Designing a nanobody against holo-[acyl-carrier-protein] synthase

The target is holo-[acyl-carrier-protein] synthase from Leuconostoc mesenteroides subsp. mesenteroides.

Target sequence: MIIGIGNDTEAISRVAEIVERQKSFITLILTPAERAAAAERKGKHQNEYIAGRFSAKEAFSKATGYGIGEKVQWQDIEILNEPNGRPVMKVKNFPYHTYVAITHSGDQVNTVVVIERLTLLEKMSIKLFPKRGVLS

Starting nanobody, numbered sequentially along the chain: ELQLVESGGGLVQAGGSLTVSCAASGDVDNIDTIGWSRQAPGKERELVAEIDSGGIIGYADTVKGRFTISRDNAKNTLYLQMNSLKPEDTAMYYCAAVSWNPRGELVGHWGQGTQVTVSG

Structure prediction before any mutation:
């Protein structure tokens, strides 16, 4: 059952300015693995990556209806890519399943997060059949 | 280790009632969600009813209004009261649970099942 939907739009250039002005922004917002993935990218691609992850975490906050820092911290939310490039969101100690989409167009990134409450049987099968809980 | 043992299945006439029970033992304190599933011959296993740790109850659409799930915490026993039974309710009924392990992972548990047969 879908229990939350949130979206967010960020200007990539604005996020890049925040990163430059506030050197602690990256360590606050991104997990160690996200920072490592960001470091593998350069220039505009790195800025897109950082803005995408920031925007995705804002979209998650909107989907829950709680500000980040209340029930879930920035470091509890991690978005990494599968080998095919598909982003996957994982949230520490969060009993619901999450879906994320990230799109770039010009100077903008747009993100959508969907939160799904899984049934007992779905929870039991998610490790054995990840396509059921993540891909259709 | 969490162990689940079902009982109370049997033969019942259409329109009748039956209660099945699930006794939970072992590591009962870390259950996230516990419930009932069923499997009819030649069909996939389906969820019937569940209770999560917050007390939120869910039912399959096919049993809403006829079946009631409940839990006796003092006895660590889960119940499924089945009323207005139909031949389509004939299945093996399984108690199932997910629990948290010490590593913070959900682990699934199944009982052996109890047969419910609805005739007529």
């Amino acid at each position: 059952m879908i229990i939350g939907i949130g979206n967010d739009t960020e200007a990539i250039s604005r996020v890049a300015e925040i990163v430059e002005r506030q050197k602690s922004f990256i360590t606050l917002i991104l997990t160690p693995a996200e920072r490592a993935a960001a470091a593998e990218r350069k220039g505009k691609h790195q800025n897109e990556y950082i803005a995408g992850r920031f925007s995705a975490k804002e979209a998650f906050s909107k989907a829950t209806g709680y500000g980040i820092g209340e029930k879930v911290q920035w470091q509890d939310i991690e978005i990494l890519n599968e080998p095919n490039g598909r982003p996957v969101m994982k949230v520490k100690n969060f009993p619901y399943h999450t879906y994320v989409a990230i799109t770039h167009s010009g100077d903008q990134v747009n993100t959508v997060v969907v939160i799904e409450r899984l049934t007992l049987l779905e929870k039991m099968s998610i490790k054995l059949f990840p396509k059921r809980g993540v891909l259709s | 280790e969490l162990q689940l043992v079902e009982s109370g299945g049997g033969l019942v006439q259409a329109g009748g009632s039956l209660t099945v029970s699930c006794a939970a033992s072992g590591d009962v304190d870390n259950i996230d969600t516990i419930g009932w599933s069923r499997q009819a011959p030649g069909k996939e296993r389906e969820l019937v009813a569940e209770i999560d740790s917050g007390g939120i109850i869910g039912y399959a659409d096919t049993v809403k209004g006829r079946f009631t799930i409940s839990r006796d915490n003092a006895k660590n026993t889960l119940y499924l009261q089945m009323n207005s039974l139909k031949p389509e309710d004939t299945a093996m009924y399984y108690c199932a649970a997910v629990s948290w392990n010490p590593r913070g992972e959900l682990v699934g548990h199944w009982g052996q099942g109890t047969q419910v047969t609805v005739s007529g």

Every structure and effect described here comes from computational prediction, and none from measurement.

The first candidate, bearing G54Y/G104W, is predicted to hold the target far better than the starting nanobody. Neither glycine has a steady contact. In CDR2, Y54 now packs against target F94, P95 and Y96, while in CDR3, W104 lies across target D76, I77, E78, K90 and K92. Binder E105 also gains a salt bridge to target K90. The rings plausibly bury surface that glycine leaves open, though their contributions cannot be separated here. This design becomes the template, the one on which further substitutions are made.

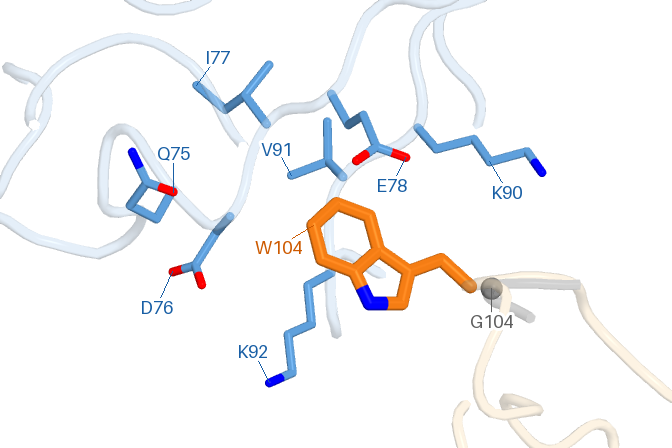
G104W near target D76, E78, K90 and K92, with the old binder laid onto the new pose, the old residue gray, the new one orange and the target blue. Here and below, any dashes link polar atoms that lie close in one sampled model; the text follows the consensus of the predictions, so the two can differ.

Incorporating T33D/W104G/G108V is expected to reduce affinity sharply. In the template, CDR1 residue T33 touches target L120 and hydrogen-bonds to target K123, while binder G108 grazes target M124. The candidate has no reliable pose, so its contacts are unknown. Losing the broad W104 ring is one plausible cause.

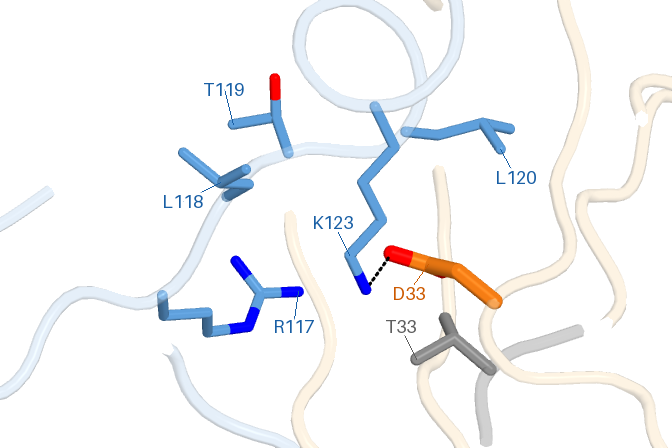
Binder T33D beside target T119, L120 and K123.

A97F/R103Y/W104Q, all in CDR3, greatly weakens predicted binding. Beforehand, A97 only brushes target L120 and M124, and R103 only brushes target K90. The altered binder cannot be placed with confidence, but adding rings at these marginal positions evidently does not rescue a design lacking W104.

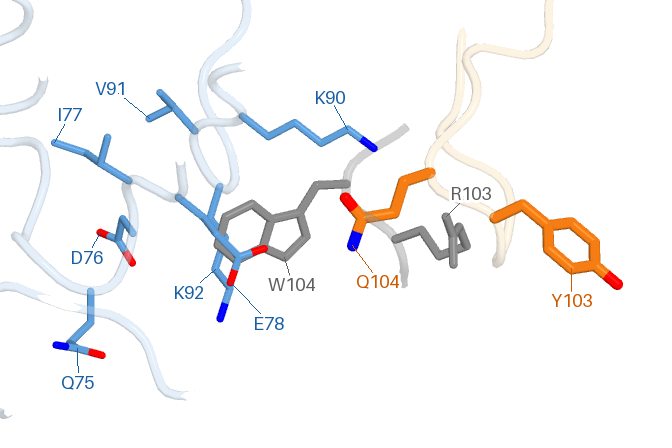
Binder W104Q and R103Y with target D76, E78, K90 and K92.

The prediction for E50I/W104K/G108F is strongly affinity-reducing, with no dependable structure. In CDR2, E50 rests against target T119 and L120 and hydrogen-bonds to the L120 backbone, which an isoleucine side chain cannot do. Lysine at binder position 104 might also repel target K90 and K92, and phenylalanine at 108 might crowd target M124.

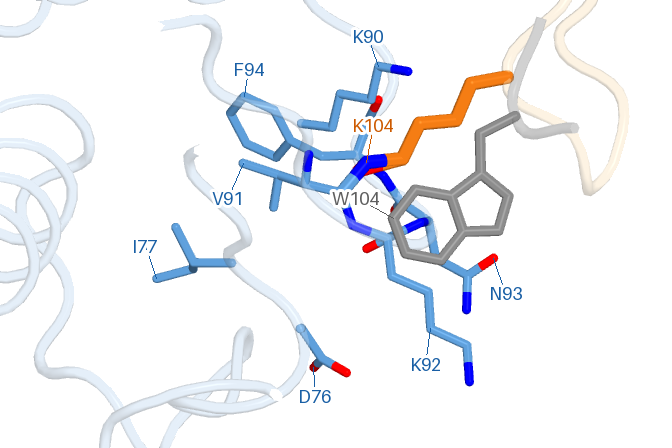
Binder W104K with target D76, K90 and K92.

Consider D32N, which improves predicted binding. This CDR1 residue stays against target P95, while its salt bridge to target K123 becomes a hydrogen bond. Binder W100 also gains contact with target F94. A salt bridge is not automatically the better interaction: a neutral amide may cost less to withdraw from water beside a proline ring. N32 joins the template.

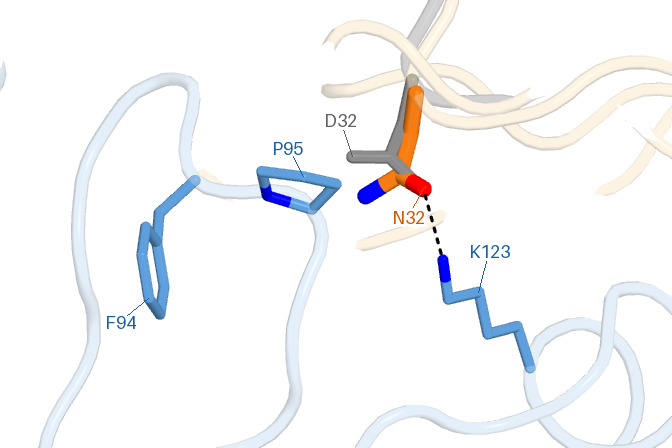
Binder D32N with target F94, P95 and K123.

With S53M, the modelled complex stays about as stable as before. Serine at this CDR2 position scarcely reaches the target, whereas methionine lies along target N93, F94 and P95. Other contacts shift, and binder Y54 loses target F94, so the new packing may partly replace what a neighbour already supplies. The template keeps S53.

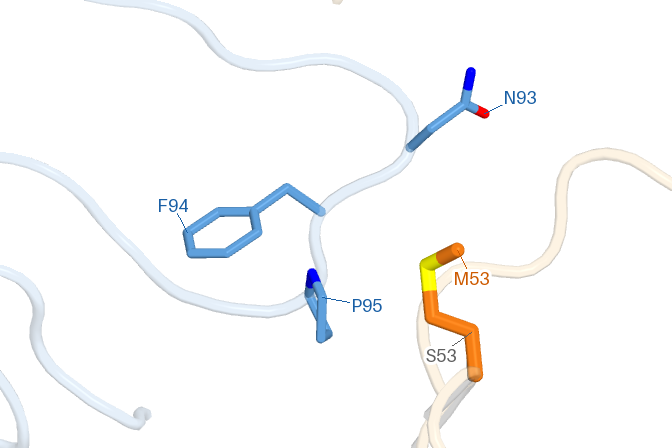
Binder S53M with target N93, F94 and P95.

The binder bearing Y54D is predicted to hold the target less well than the template. Tyrosine covers target F94, P95 and Y96, while aspartate offers only a hydrogen bond to Y96. Binder N32 and D52 also lose target P95. This isolated substitution suggests that the target's ring-rich loop prefers a broad packing surface to a small charged group.

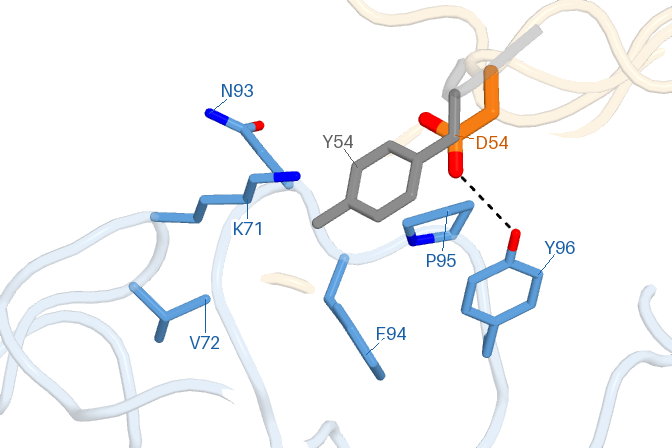
Binder Y54D with target F94, P95 and Y96.

Incorporating N32D/Y54D/W104G is expected to lower affinity greatly. Binder D32 regains the salt bridge to target K123, but D54 only hydrogen-bonds to target Y96, and G104 merely skims target K92 and N93. The drop exceeds that of Y54D alone, as one might expect when both aromatic patches are given up along with N32.

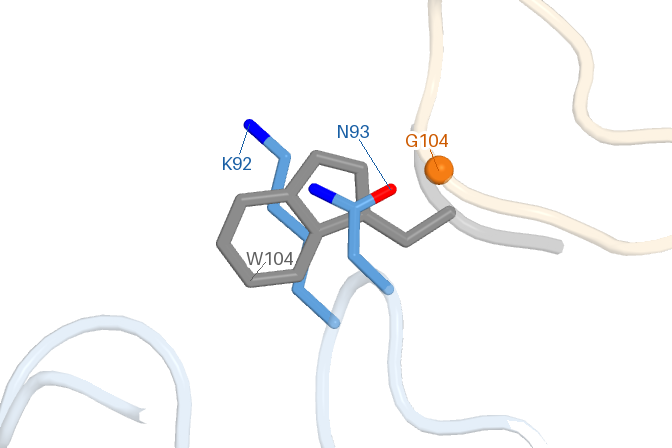
W104G near target K92 and N93, with the old binder laid onto the new pose.

Y54D/W100K/W104G severely weakens computed binding. In the template, CDR3 residue W100 sits against target N93, F94 and P95, between the stretches covered by binder W104 and Y54. No trustworthy pose emerges, perhaps because removing all these rings leaves little to grip that side of the site.

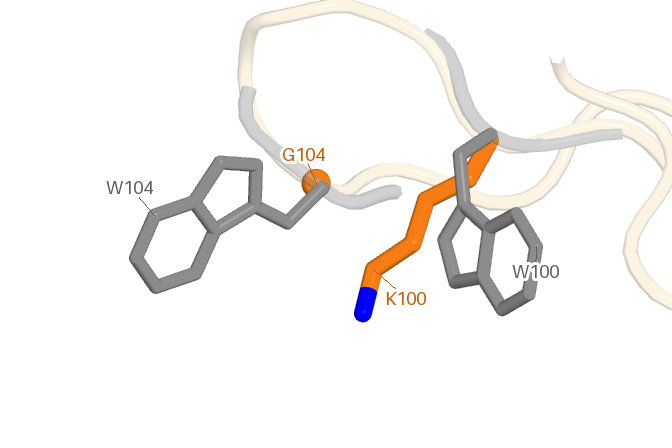
W104G and W100K, with the old binder laid onto the new pose and no target residue close enough to draw.

T33D/Y54D is predicted to be affinity-reducing. Binder D33 keeps the contact with target L120 and turns threonine's hydrogen bond to target K123 into a salt bridge. Binder D54 again trades ring packing for a hydrogen bond to target Y96. The outcome resembles Y54D alone, so the added charge pair brings no evident compensation.

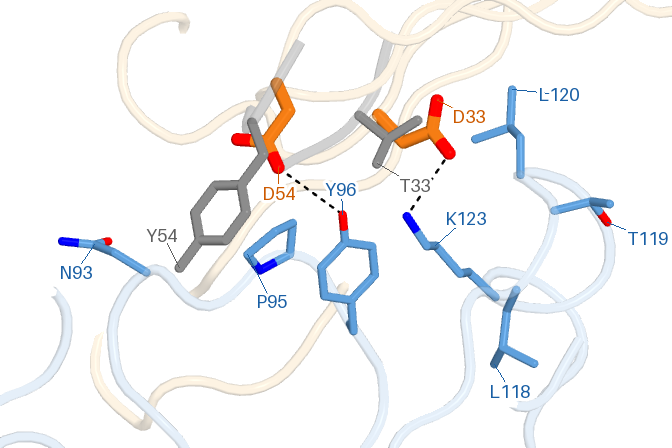
Binder Y54D and T33D with target P95, Y96, L120 and K123.

Consider N32V/N101K/W104Y, which worsens modelled binding. Binder V32 touches target N93 and P95 but loses the hydrogen bond to target K123, and position 101 has no steady contact before or after. Binder Y104 retains target E78, K90 and K92 and hydrogen-bonds to the target Q75 backbone, but gives up D76 and V91. Either the smaller ring or the missing amide at 32 could account for the decline.

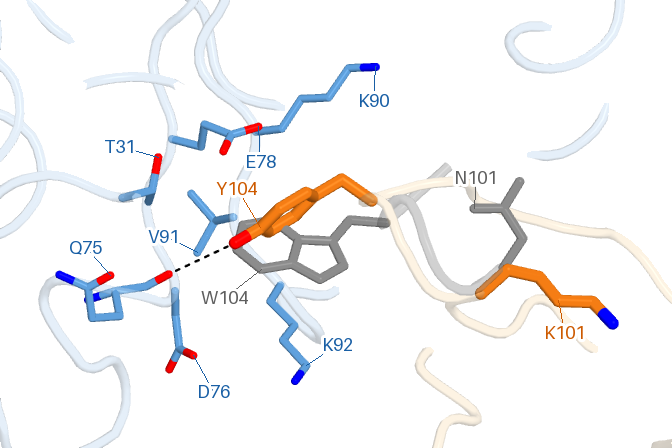
Binder W104Y and N101K with target Q75, E78, K90 and K92.

Owing to W104G, the predicted complex weakens. Tryptophan spans target D76, E78, K90, V91 and K92, and glycine holds none of them. Made alone, this substitution shows that W104 matters in its own right. Although the patch is charged, lysine and glutamate have hydrocarbon stems, which probably give the flat indole ring a surface to lie on.

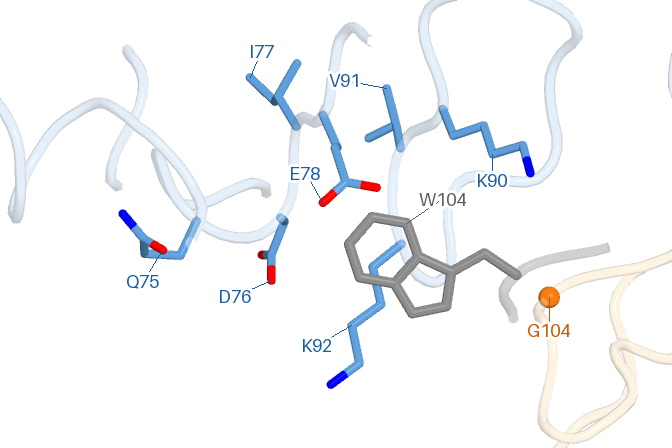
Binder W104G with target D76, E78, K90, V91 and K92.

The binder bearing N30G/S53M/W100E is predicted to hold the target better than the template. Position 30, in CDR1, has no steady contact either way. Binder M53 takes up target N93, F94 and P95, previously covered by W100, while E100 lies against target K92 and hydrogen-bonds to the target N93 backbone. Binder N32 exchanges its contact with target P95 for a hydrogen bond to the target F94 backbone. Since S53M alone is neutral, methionine may help only once the tryptophan is gone, though an effect of G30 on loop shape is also possible. All three substitutions enter the template.

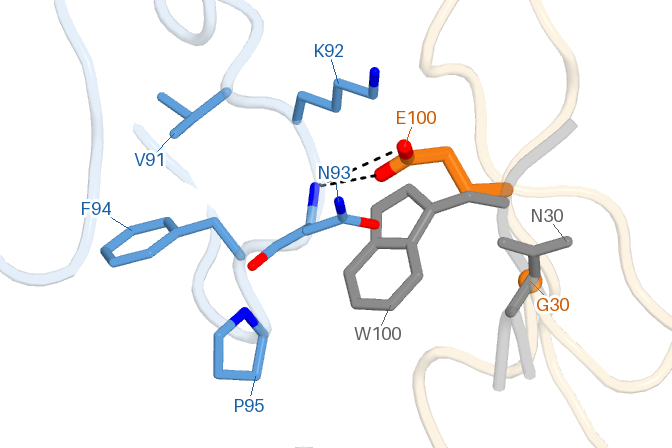
Binder W100E and N30G with target K92, N93, F94 and P95.

Incorporating W104D/H109W is expected to cut affinity steeply. Binder D104 keeps only target K92 from the tryptophan's footprint and brings negative charge toward a patch containing target D76 and E78. At binder position 109, tryptophan hardly reaches target M124, just like histidine, so the new ring appears to replace little of the lost packing.

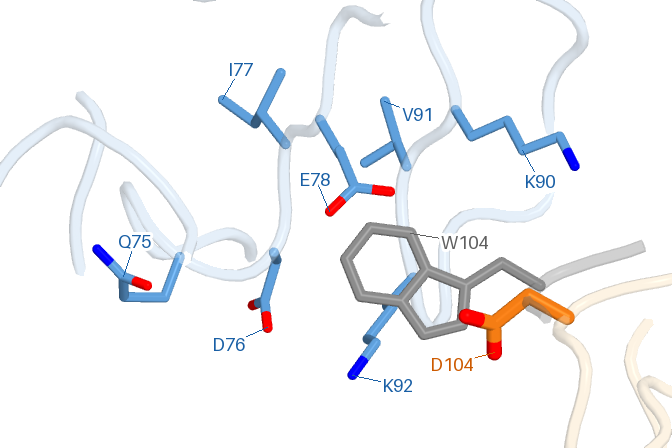
Binder W104D with target D76, E78, K90 and K92.

M53S/W104G greatly weakens predicted binding. Serine gives up most of methionine's contact with target N93, F94 and P95, and glycine leaves the patch around target K90 uncovered. Binder L47 and E50 also lose their packing against target L120, suggesting that the disturbance spreads across the interface.

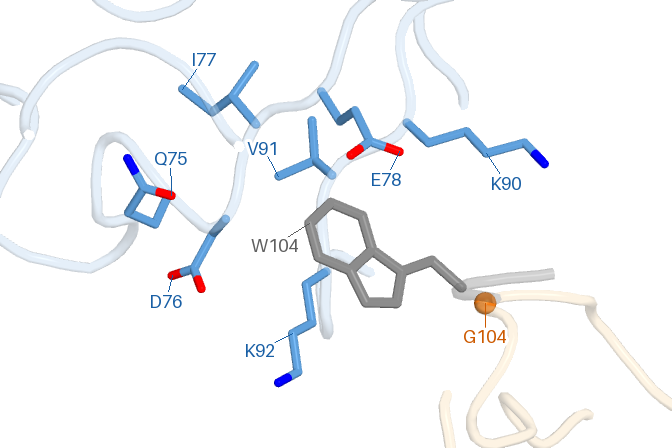
Binder W104G with target I77, E78, K90 and K92.

G108Q is computed to be roughly affinity-neutral. Glutamine in CDR3 settles against target M124, which glycine only grazes. Binder V98 and L106 gain target L128 and binder R103 reaches target S136, while framework L47 loses target L120. Added contacts need not bring a net benefit, and the template keeps G108.

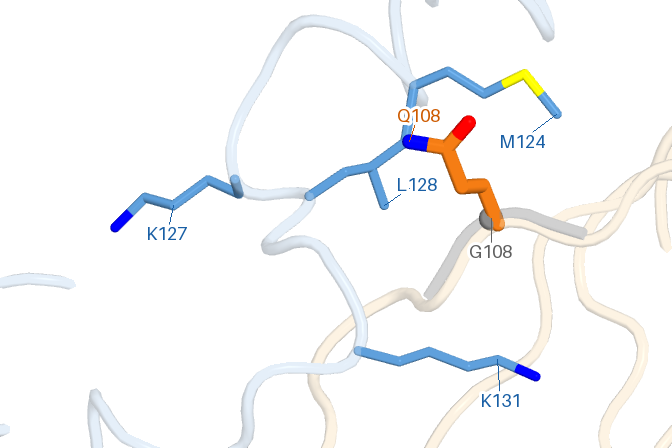
Binder G108Q with target M124, K127, L128 and K131.

Consider W104G alone on the present template, where it worsens predicted binding. The tryptophan's broad footprint shrinks to a glancing contact with target K92, and binder E105 loses its salt bridge to target K90. The loss is smaller than with M53S/W104G, which suggests that M53 contributes here, at least when W104 is absent.

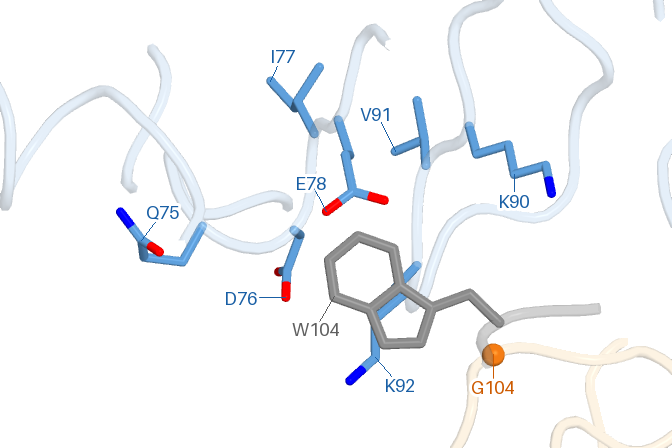
Binder W104G with target D76, I77, E78, K90 and K92.

Owing to D52L/W104K/L106D, the modelled complex weakens drastically. Besides removing the indole, these substitutions alter binder D52, which rests on target P95, and binder L106, which rests on target K123. With no credible pose, the damage cannot be apportioned among them.

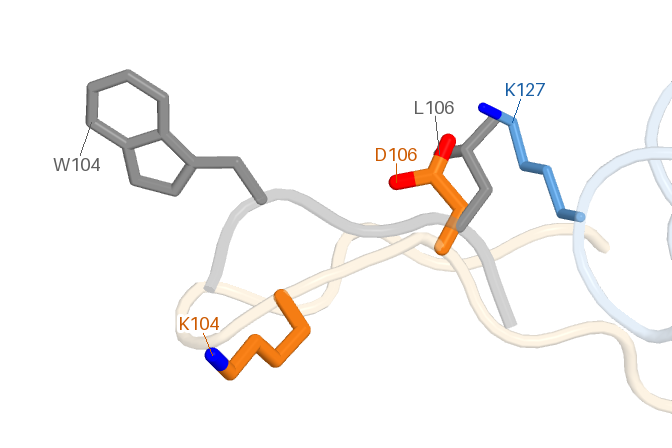
W104K and L106D near target K127, with the old binder laid onto the new pose.

The binder bearing G35V is predicted to hold the target far less well than the template. G35, at the end of CDR1, makes only slight contact with target L120, and the candidate has no reliable pose, so contacts do not explain the result. A branched side chain might crowd the space that receives L120 or disturb the nanobody's own packing.

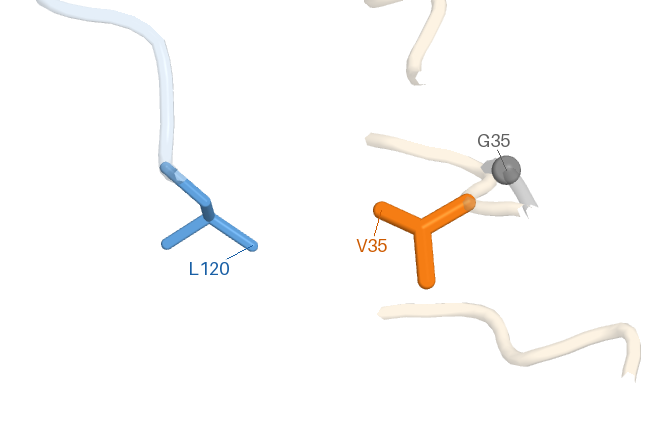
G35V near target L120, with the old binder laid onto the new pose.

The best design overall carries N30G/D32N/S53M/G54Y/W100E/G104W. It has a confidently modelled interface and is predicted to bind far better than the starting nanobody.

Final sequence: ELQLVESGGGLVQAGGSLTVSCAASGDVDGINTIGWSRQAPGKERELVAEIDMYGIIGYADTVKGRFTISRDNAKNTLYLQMNSLKPEDTAMYYCAAVSENPRWELVGHWGQGTQVTVSG

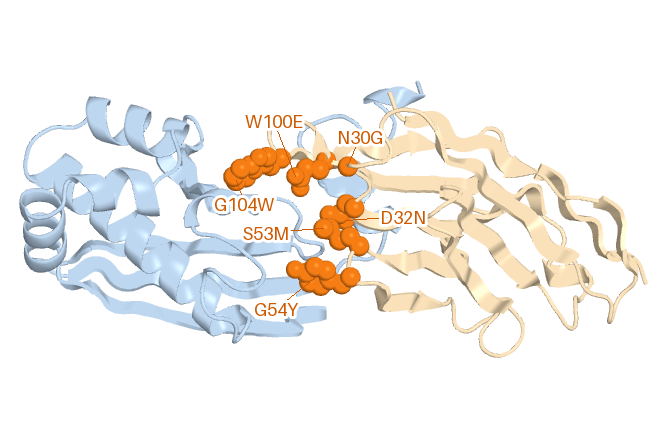
The whole final complex, with the target pale blue, the binder pale orange and side chains that differ from the start shown as orange spheres.

Against this target, the predictions favor tryptophan at binder position 104, spread over target D76 to E78 and K90 to K92, and tyrosine at 54, against target P95 and Y96. They also prefer neutral asparagine to aspartate at 32, beside target K123. Single substitutions support each of these choices. Binder M53 on the target's N93 to P95 loop and E100 beside target K92 are favored as a group with G30.

The rest of the predicted interface is largely inherited. Binder T33, L47, E50, A96, V98, L106 and W110 gather around target T119 to M124, supplying mostly nonpolar packing, with hydrogen bonds from T33 and E50. Binder I56 meets target R117, and E105 pairs with target K90. None of these is tested alone, so keeping them is a cautious default.

The predictions argue against replacing W104 with glycine, and no candidate with a polar, charged or smaller aromatic residue there does well, although those all carry other substitutions. They also disfavor aspartate at 54 and valine in place of G35, and give no sign that rings added elsewhere in CDR3 can stand in for W104.